Nanobody design against an Acinetobacter Sel1 repeat protein

The target is a Sel1 repeat family protein from Acinetobacter, possibly a single domain of it. The site combines a largely nonpolar helical face with an adjoining glycine-rich loop, and the binder is a nanobody. All structures and outcomes here are model predictions rather than experimental results.

Target sequence: MASKQEDASAQNALGIIYLRGLGGDKDLSKGEYYYRLAANKNHENAQLQLALILLNSKKSNNLKEAKEWLEKASLNGNIEAKDKLREIENK

Starting nanobody: QVQLVESGGGLVQPGGSLRLSCAASRSISRFYLMGWYRQAPGKERESVASHIVGPIINYADSVKGRFTISRDNAKNTVYLQMNSLKPEDTAVYYCTTLEYNYPYLSWGQGTQVTVSS

Predicted starting complex, target first:
């Protein structure tokens, strides 16, 4: 359990690093990849960030997946995810 | 919030060397990124050297072979050895970190490096 959370925290950090180009060039594919790994390990910030990436796409299937991630992040205590989910549902 | 204090900047002639230090207010063994950025007059802040979680060390192309990043976990300090300095290296140098459980970069106040003939 603690080892899985440490892995998820490191993967979330790699998501941040690659998505934003910290200490190097941006790599949006690696950023999404690491966020997805962390999100699957129930890391709430990674779940939020993955959802935001999916919302920026123009594909309707990504909206459904993004809502699912926002719900999980919200249940894990992420207030921004809760607010974003409310915004989307208020269409 | 970790506090970061840079030191070791100064005025040096082209071809000279300087060693920058960055002392952290807590253990650096749990940082996911420790690095150096610089900002020259009229330019945007740019990455110079970074030690990223795992064995990843990145250098800007303009400093490869001349600059070396290193760390001393016992002293909670990160170093930038800067050799063969050029006027183009003139900038304020900032230490930065991405630490465990804090999803934002922390920055030092910067130290001035001036390379002039």
């Amino acid at each position: 359990m603690a080892s899985k959370q440490e892995d998820a925290s490191a993967q979330n950090a790699l998501g941040i690093i690659y998505l934003r180009g910290l200490g190097g060039d941006k790599d949006l594919s690696k950023g999404e990849y690491y966020y997805r790994l962390a999100a699957n390990k129930n890391h709430e910030n990674a779940q939020l960030q993955l959802a935001l990436i999916l919302l920026n796409s123009k594909k309707s299937n990504n909206l459904k997946e993004a809502k699912e991630w926002l719900e999980k992040a919200s249940l894990n205590g992420n207030i921004e995810a809760k607010d974003k989910l409310r915004e989307i549902e208020n269409k | 919030q970790v506090q970061l204090v840079e030191s070791g900047g100064g005025l040096v002639q082209p071809g000279g060397s300087l060693r920058l230090s960055c002392a952290a207010s807590r253990s650096i063994s749990r940082f996911y990124l420790m690095g150096w950025y610089r900002q020259a007059p009229g330019k945007e802040r740019e990455s110079v050297a970074s030690h990223i979680v795992g064995p990843i060390i990145n250098y800007a192309d303009s400093v490869k072979g001349r600059f070396t990043i290193s760390r001393d976990n016992a002293k909670n300090t990160v170093y930038l050895q800067m050799n063969s300095l050029k006027p183009e290296d003139t900038a304020v140098y900032y230490c930065t970190t991405l630490e465990y459980n804090y999803p934002y970069l922390s920055w030092g106040q910067g130290t001035q490096v001036t390379v002039s003939s």

Numbering runs sequentially along each chain, without an antibody scheme. Each design is built on and compared with the reference, the best design so far, initially the starting nanobody.

1. Tyr32Phe and Asn101Gly alter CDR1 and CDR3. Tyr32 rests on the target's Ser9, Ala10 and Ala13, while Asn101 grazes Ser9. Carrying both, the binder is predicted to bind worse than the reference. The model cannot place it confidently, so there are no contacts to explain which substitution hurts.

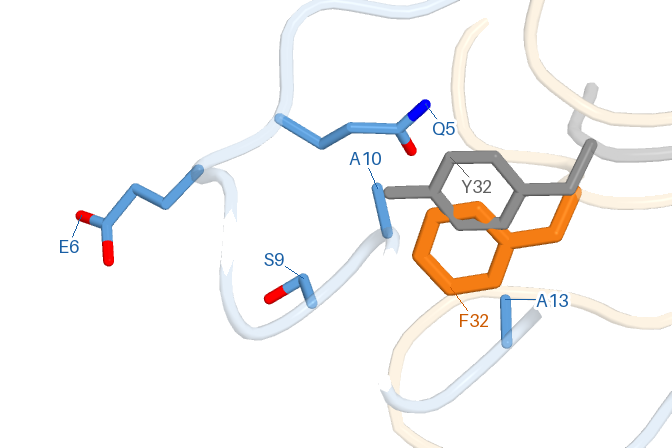
Tyr32Phe beside target Ser9, Ala10 and Ala13, with the old side chain gray, the new one orange and target residues blue. These views use one predicted model apiece and draw its polar contacts as dashes; some don't hold up in repeat predictions, and the text doesn't count them.

2. Tyr32Gly removes that same ring from the target helix altogether. The model's output is improved binding, and this becomes the reference. Gly32 only brushes target Ala13 and Ile17, but the binder's Tyr100 now reaches Ala10. The ring may have been crowding a surface that CDR3 can cover instead.

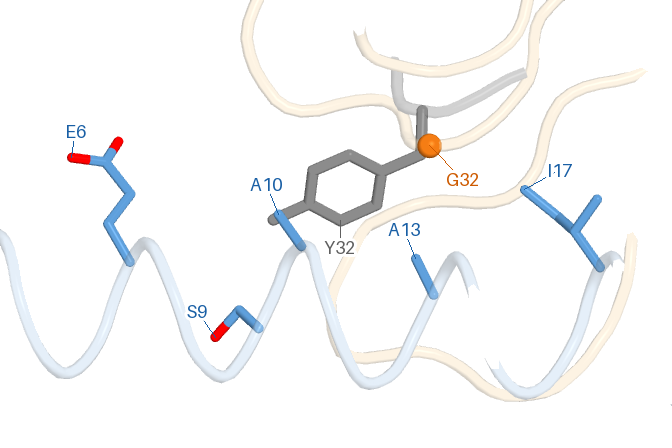
Tyr32Gly with target Ser9, Ala10, Ala13 and Ile17.

3. Ile52Leu and Asn58Arg both lie in CDR2, where Ile52 contacts target Ile17 and Asn58 hydrogen-bonds to the backbone of target Gly23. Following these substitutions, predicted binding is enhanced, and both are kept. Leu52 spans the target's Leu14 and Ile17, while Arg58 lies against Tyr18 and Gly24 and bonds to the Asp25 backbone. Framework Tyr37 and Ser47 also gain contacts with Gly23. Broader nonpolar cover and a long hydrogen-bond donor could each help.

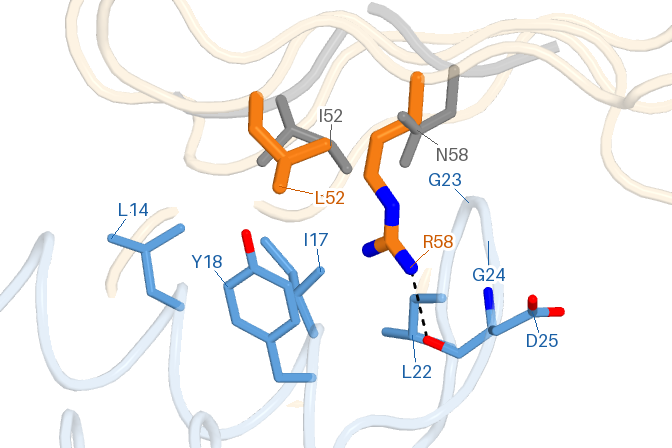
Ile52Leu and Asn58Arg with target Leu14, Ile17, Tyr18 and the Leu22 to Asp25 loop.

4. Leu33Gln and Asn101Ala come next. Leu33, in CDR1, sits on target Ile17 and Leu22, and Asn101 by now hydrogen-bonds to target Ser9 and His43. With this pair, the binder is expected to bind far worse, and no reliable pose emerges. A polar amide on a hydrophobic patch is a plausible cause, though Ala101 also gives up the asparagine's bonding capacity.

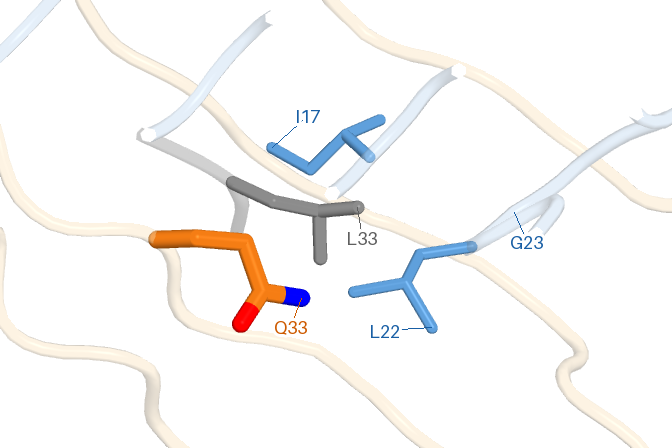
Leu33Gln with target Ile17, Leu22 and Gly23.

5. Leu98Phe and Asn101Gly change CDR3, where Leu98 covers target Ile16, Ile17 and Leu22, and Asn101 bonds to Ser9 and His43. The model returns essentially unaltered binding, so the reference stays. Phe98 extends to target Ala13, and binder Ile56 and Tyr100 pick up Leu14 and Ala13 respectively, while Gly101 makes no lasting contact. Extra packing may offset the lost bonds, or neither may matter much.

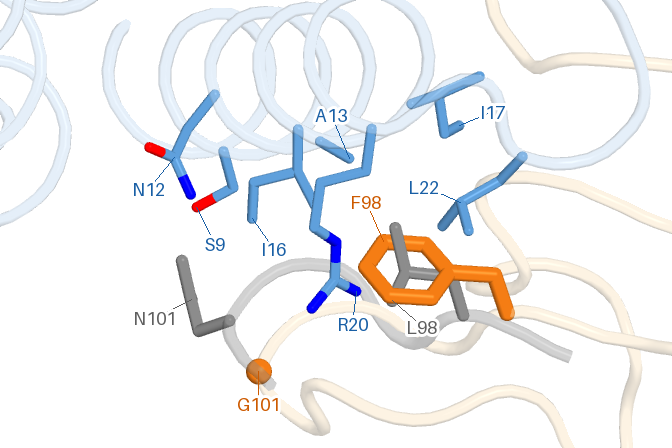
Leu98Phe and Asn101Gly with target Ser9, Ala13, Ile16, Ile17 and Leu22.

6. Tyr102Gln and Pro103Asp lie further along CDR3. Tyr102 has no persistent target contact, and Pro103 bonds through its backbone to target Arg20. After these substitutions, computed binding is enhanced, giving a new reference. Gln102 skims target Ile16, and Asp103 keeps the backbone bond. Binder Arg58 shifts from Gly24 and Asp25 to the Leu22 and Gly23 backbone, and Leu98 leaves Ile16. A negative charge near Arg20 may help, but no salt bridge appears, and neither substitution is tested alone.

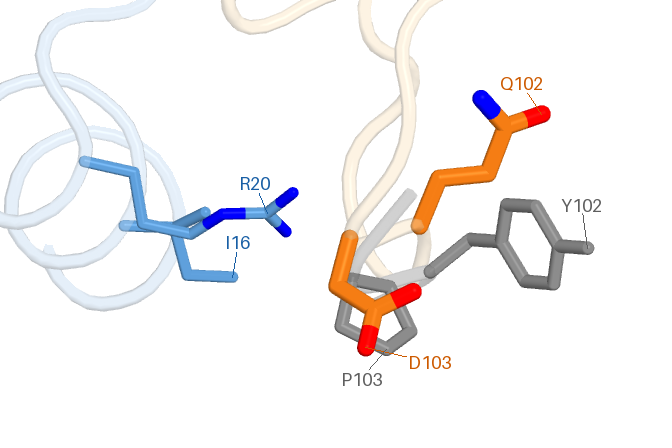
Tyr102Gln and Pro103Asp with target Ile16 and Arg20.

7. Val53Pro and Leu98Trp replace CDR2's Val53, on target Ala10 and Leu14, and Leu98, on Ile17 and Leu22. Carrying them, the binder is predicted to bind like the reference, and neither is adopted. Pro53 adds target Ile17, Trp98 adds Ala13 and Ile16, and binder Phe31 settles on Glu6, Ser9 and Ala10. However, Arg58 loses its loop bonds and Tyr100 leaves Ala10, so gains and losses perhaps cancel.

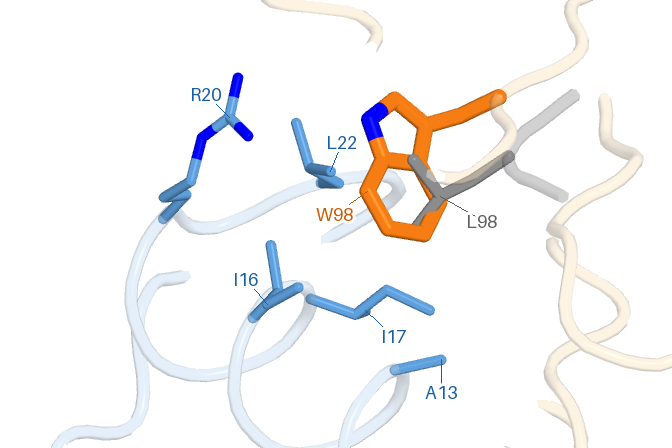
Leu98Trp with target Ala13, Ile16, Ile17 and Leu22.

8. Leu98Phe and Tyr104Pro replace the leucine on target Ile17 and Leu22 and a CDR3 tyrosine that lightly touches Arg20. The model indicates severely impaired binding. Phe98 adds Ile16 and Phe31 meets the helix, but Pro104 makes no stable contact, binder Ser50 and Arg58 lose their bonds to Gly23, and Tyr100 leaves Ser9. Since Phe98 was tolerated in design 5, I suspect proline distorts CDR3, though the backgrounds differ.

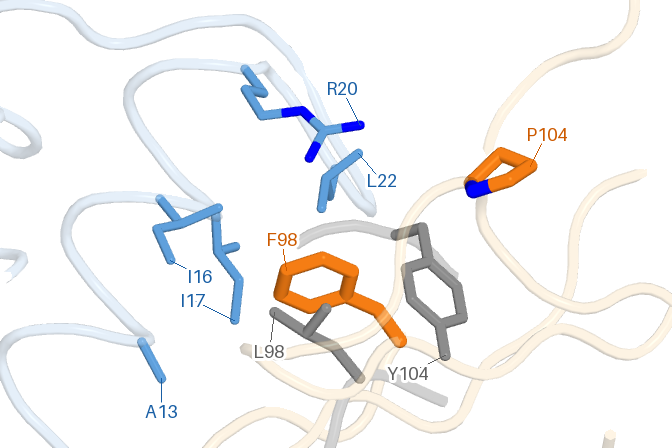
Leu98Phe and Tyr104Pro with target Ile16, Ile17, Arg20 and Leu22.

9. Leu98Trp alone enlarges the side chain over target Ile17 and Leu22. Following it, predicted binding is reduced. The indole also covers Ala13 and Ile16, but binder Leu105 comes off Leu22, Tyr100 comes off Ala10, and Arg58 trades its Gly23 bond for contacts with Tyr18, Gly24 and Asp25. The large ring seems to gain surface at its neighbors' expense.

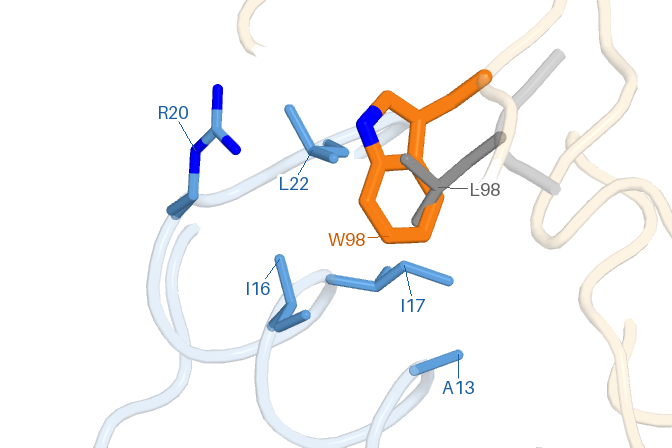
Leu98Trp with target Ala13, Ile16, Ile17, Arg20 and Leu22.

10. Val53Pro alone replaces the valine on target Ala10 and Leu14. With it, the binder is expected to bind worse. Pro53 adds Ile17 and Phe31 again meets the helix, while Tyr100 loses Ala10. Proline may constrain CDR2 unfavorably, but the contacts do not explain why this and Leu98Trp each hurt separately yet are neutral together.

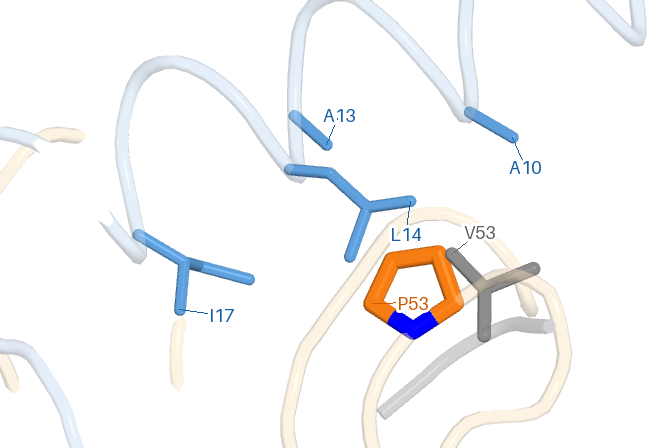
Val53Pro with target Ala10, Leu14 and Ile17.

11. Tyr100Lys exchanges the CDR3 ring lying on target Ser9 and Ala10 for a flexible cation. The model's output is impaired binding. Lys100 keeps only Ala10, binder Arg30 loses its salt bridge to target Glu6, and Arg58 slides from Gly23 toward Asp25. A flat ring probably covers these small helix residues better than lysine can.

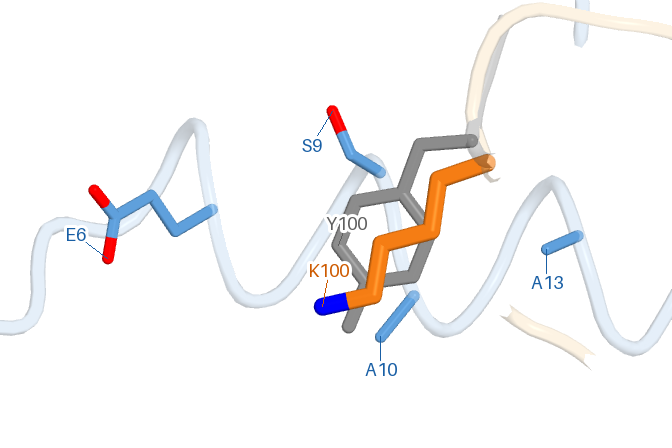
Tyr100Lys with target Glu6, Ser9 and Ala10.

12. Gly54Leu and Leu98Trp change a CDR2 glycine with no regular target contact and the leucine on target Ile17 and Leu22. Following both, computed binding is greatly reduced. Leu54 finds no partner. Trp98 adds Ile16 and Phe31 meets the helix, but Arg58 loses its loop bonds and Tyr100 leaves Ser9. The drop exceeds that for Trp98 alone, suggesting CDR2 needs glycine's backbone freedom here.

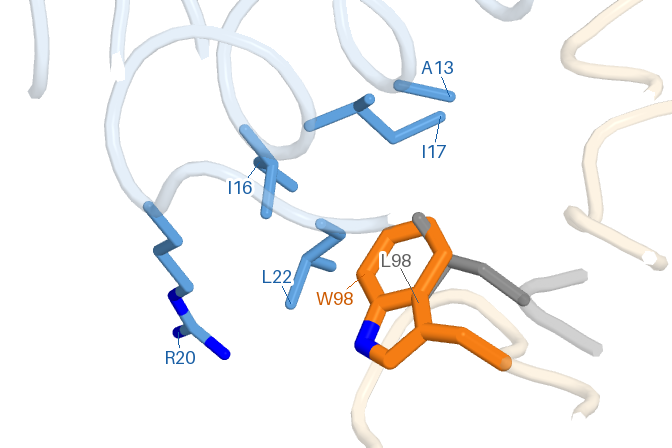
Leu98Trp with target Ile16, Ile17, Arg20 and Leu22.

13. Val53Ile and Leu98Lys alter the residues on target Ala10 and Leu14 and on Ile17 and Leu22, respectively. Carrying them, the binder is predicted to bind worse. Ile53 keeps valine's contacts, Lys98 adds Ile16, and Arg58 gains a bond to the Asp25 backbone. The contacts show no obvious loss, though a charge on a hydrophobic patch may be costly to desolvate.

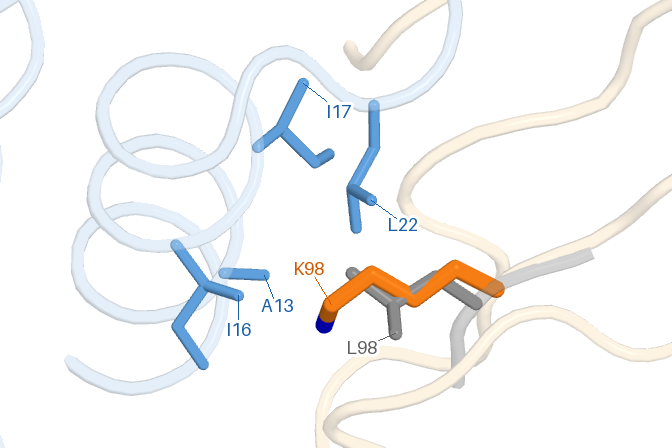
Leu98Lys with target Ile16, Ile17 and Leu22.

14. Gly32Leu and Arg58Gln replace the glycine skimming target Ala13 and Ile17 and the arginine bonded to the Leu22 and Gly23 backbone. The model reports much weaker binding. Leu32 contacts Ala13, Gln58 holds only Gly23, and the bridge from binder Arg30 to target Glu6 disappears. Renewed bulk at 32 and a looser grip on the loop could both contribute.

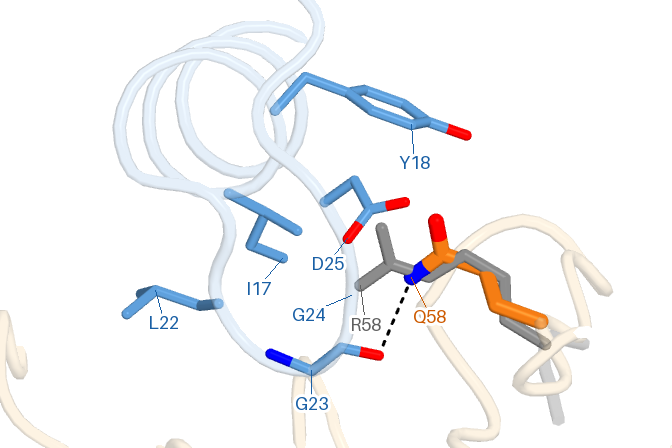
Arg58Gln with target Tyr18, Leu22 and Gly23.

15. Arg58Ser alone shortens the side chain that bonds to the backbone of target Leu22 and Gly23. Following it, predicted binding is sharply reduced, with no trustworthy pose. Serine is probably too short to reach the loop, which asparagine, glutamine and arginine all manage.

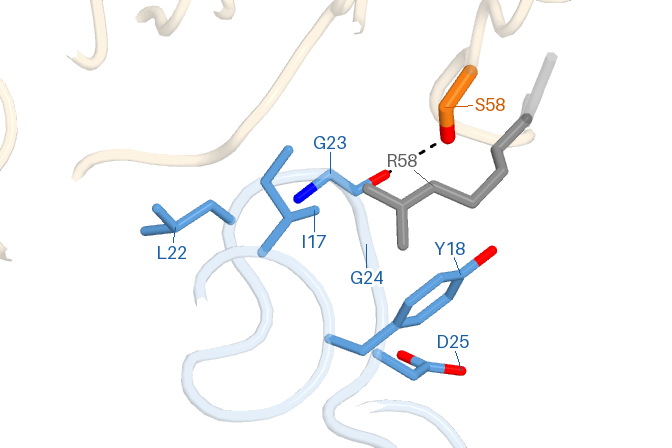
Arg58Ser with target Tyr18 and the Leu22 to Asp25 loop.

16. Ser50Arg replaces a small CDR2 residue that nestles against target Gly23 and bonds to its backbone. With it, the binder is expected to bind far worse, and the model settles on no convincing arrangement. The loop approaches closely here, presumably leaving no room for arginine.

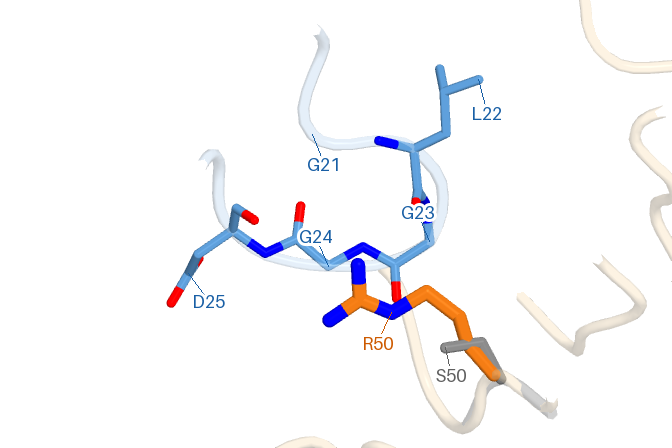
Ser50Arg, overlaid on the reference pose, with the target's Gly21 to Asp25 loop.

The best overall is design 6, carrying Tyr32Gly, Ile52Leu, Asn58Arg, Tyr102Gln and Pro103Asp. It is predicted to bind far better than the starting nanobody, with a confidently modelled interface.

Final nanobody: QVQLVESGGGLVQPGGSLRLSCAASRSISRFGLMGWYRQAPGKERESVASHLVGPIIRYADSVKGRFTISRDNAKNTVYLQMNSLKPEDTAVYYCTTLEYNQDYLSWGQGTQVTVSS

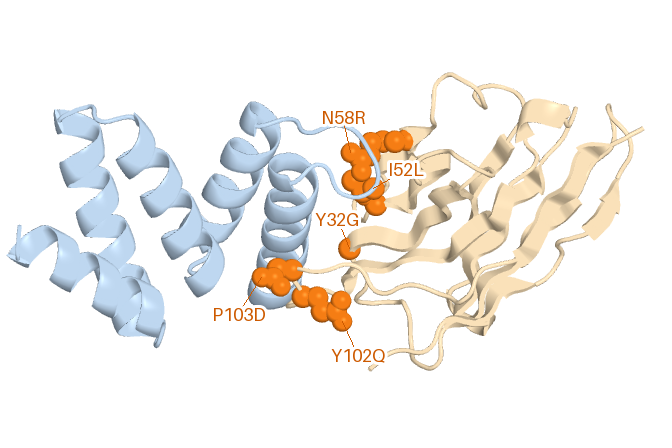
The final complex, with the target pale blue, the binder pale orange and side chains that differ from the start as orange spheres.

The predictions favor moderate-sized aliphatic side chains over the target's hydrophobic face: binder Leu33, Leu98 and Leu105 around Ile17 and Leu22, and Leu52, Val53 and Ile56 around Leu14. Beside the small helix residues, they favor glycine at binder position 32 and a ring at 100, with Arg30 pairing with target Glu6. The target loop calls for backbone hydrogen bonds, supplied by binder Tyr37, Ser47, a compact Ser50 and a long Arg58. Gln102 and Asp103 are favored as a pair, near target Ile16 and Arg20.

The clearest things to avoid are a short side chain at binder position 58, arginine at 50, lysine at 100 and, taken singly, proline at 53 or tryptophan at 98. Paired substitutions also caution against polar residues at 33 or 98, bulk at 32 or 54, and proline at 104. Extra contact with the helix does not by itself improve predicted binding, especially when the hold on the target's loop slips in exchange.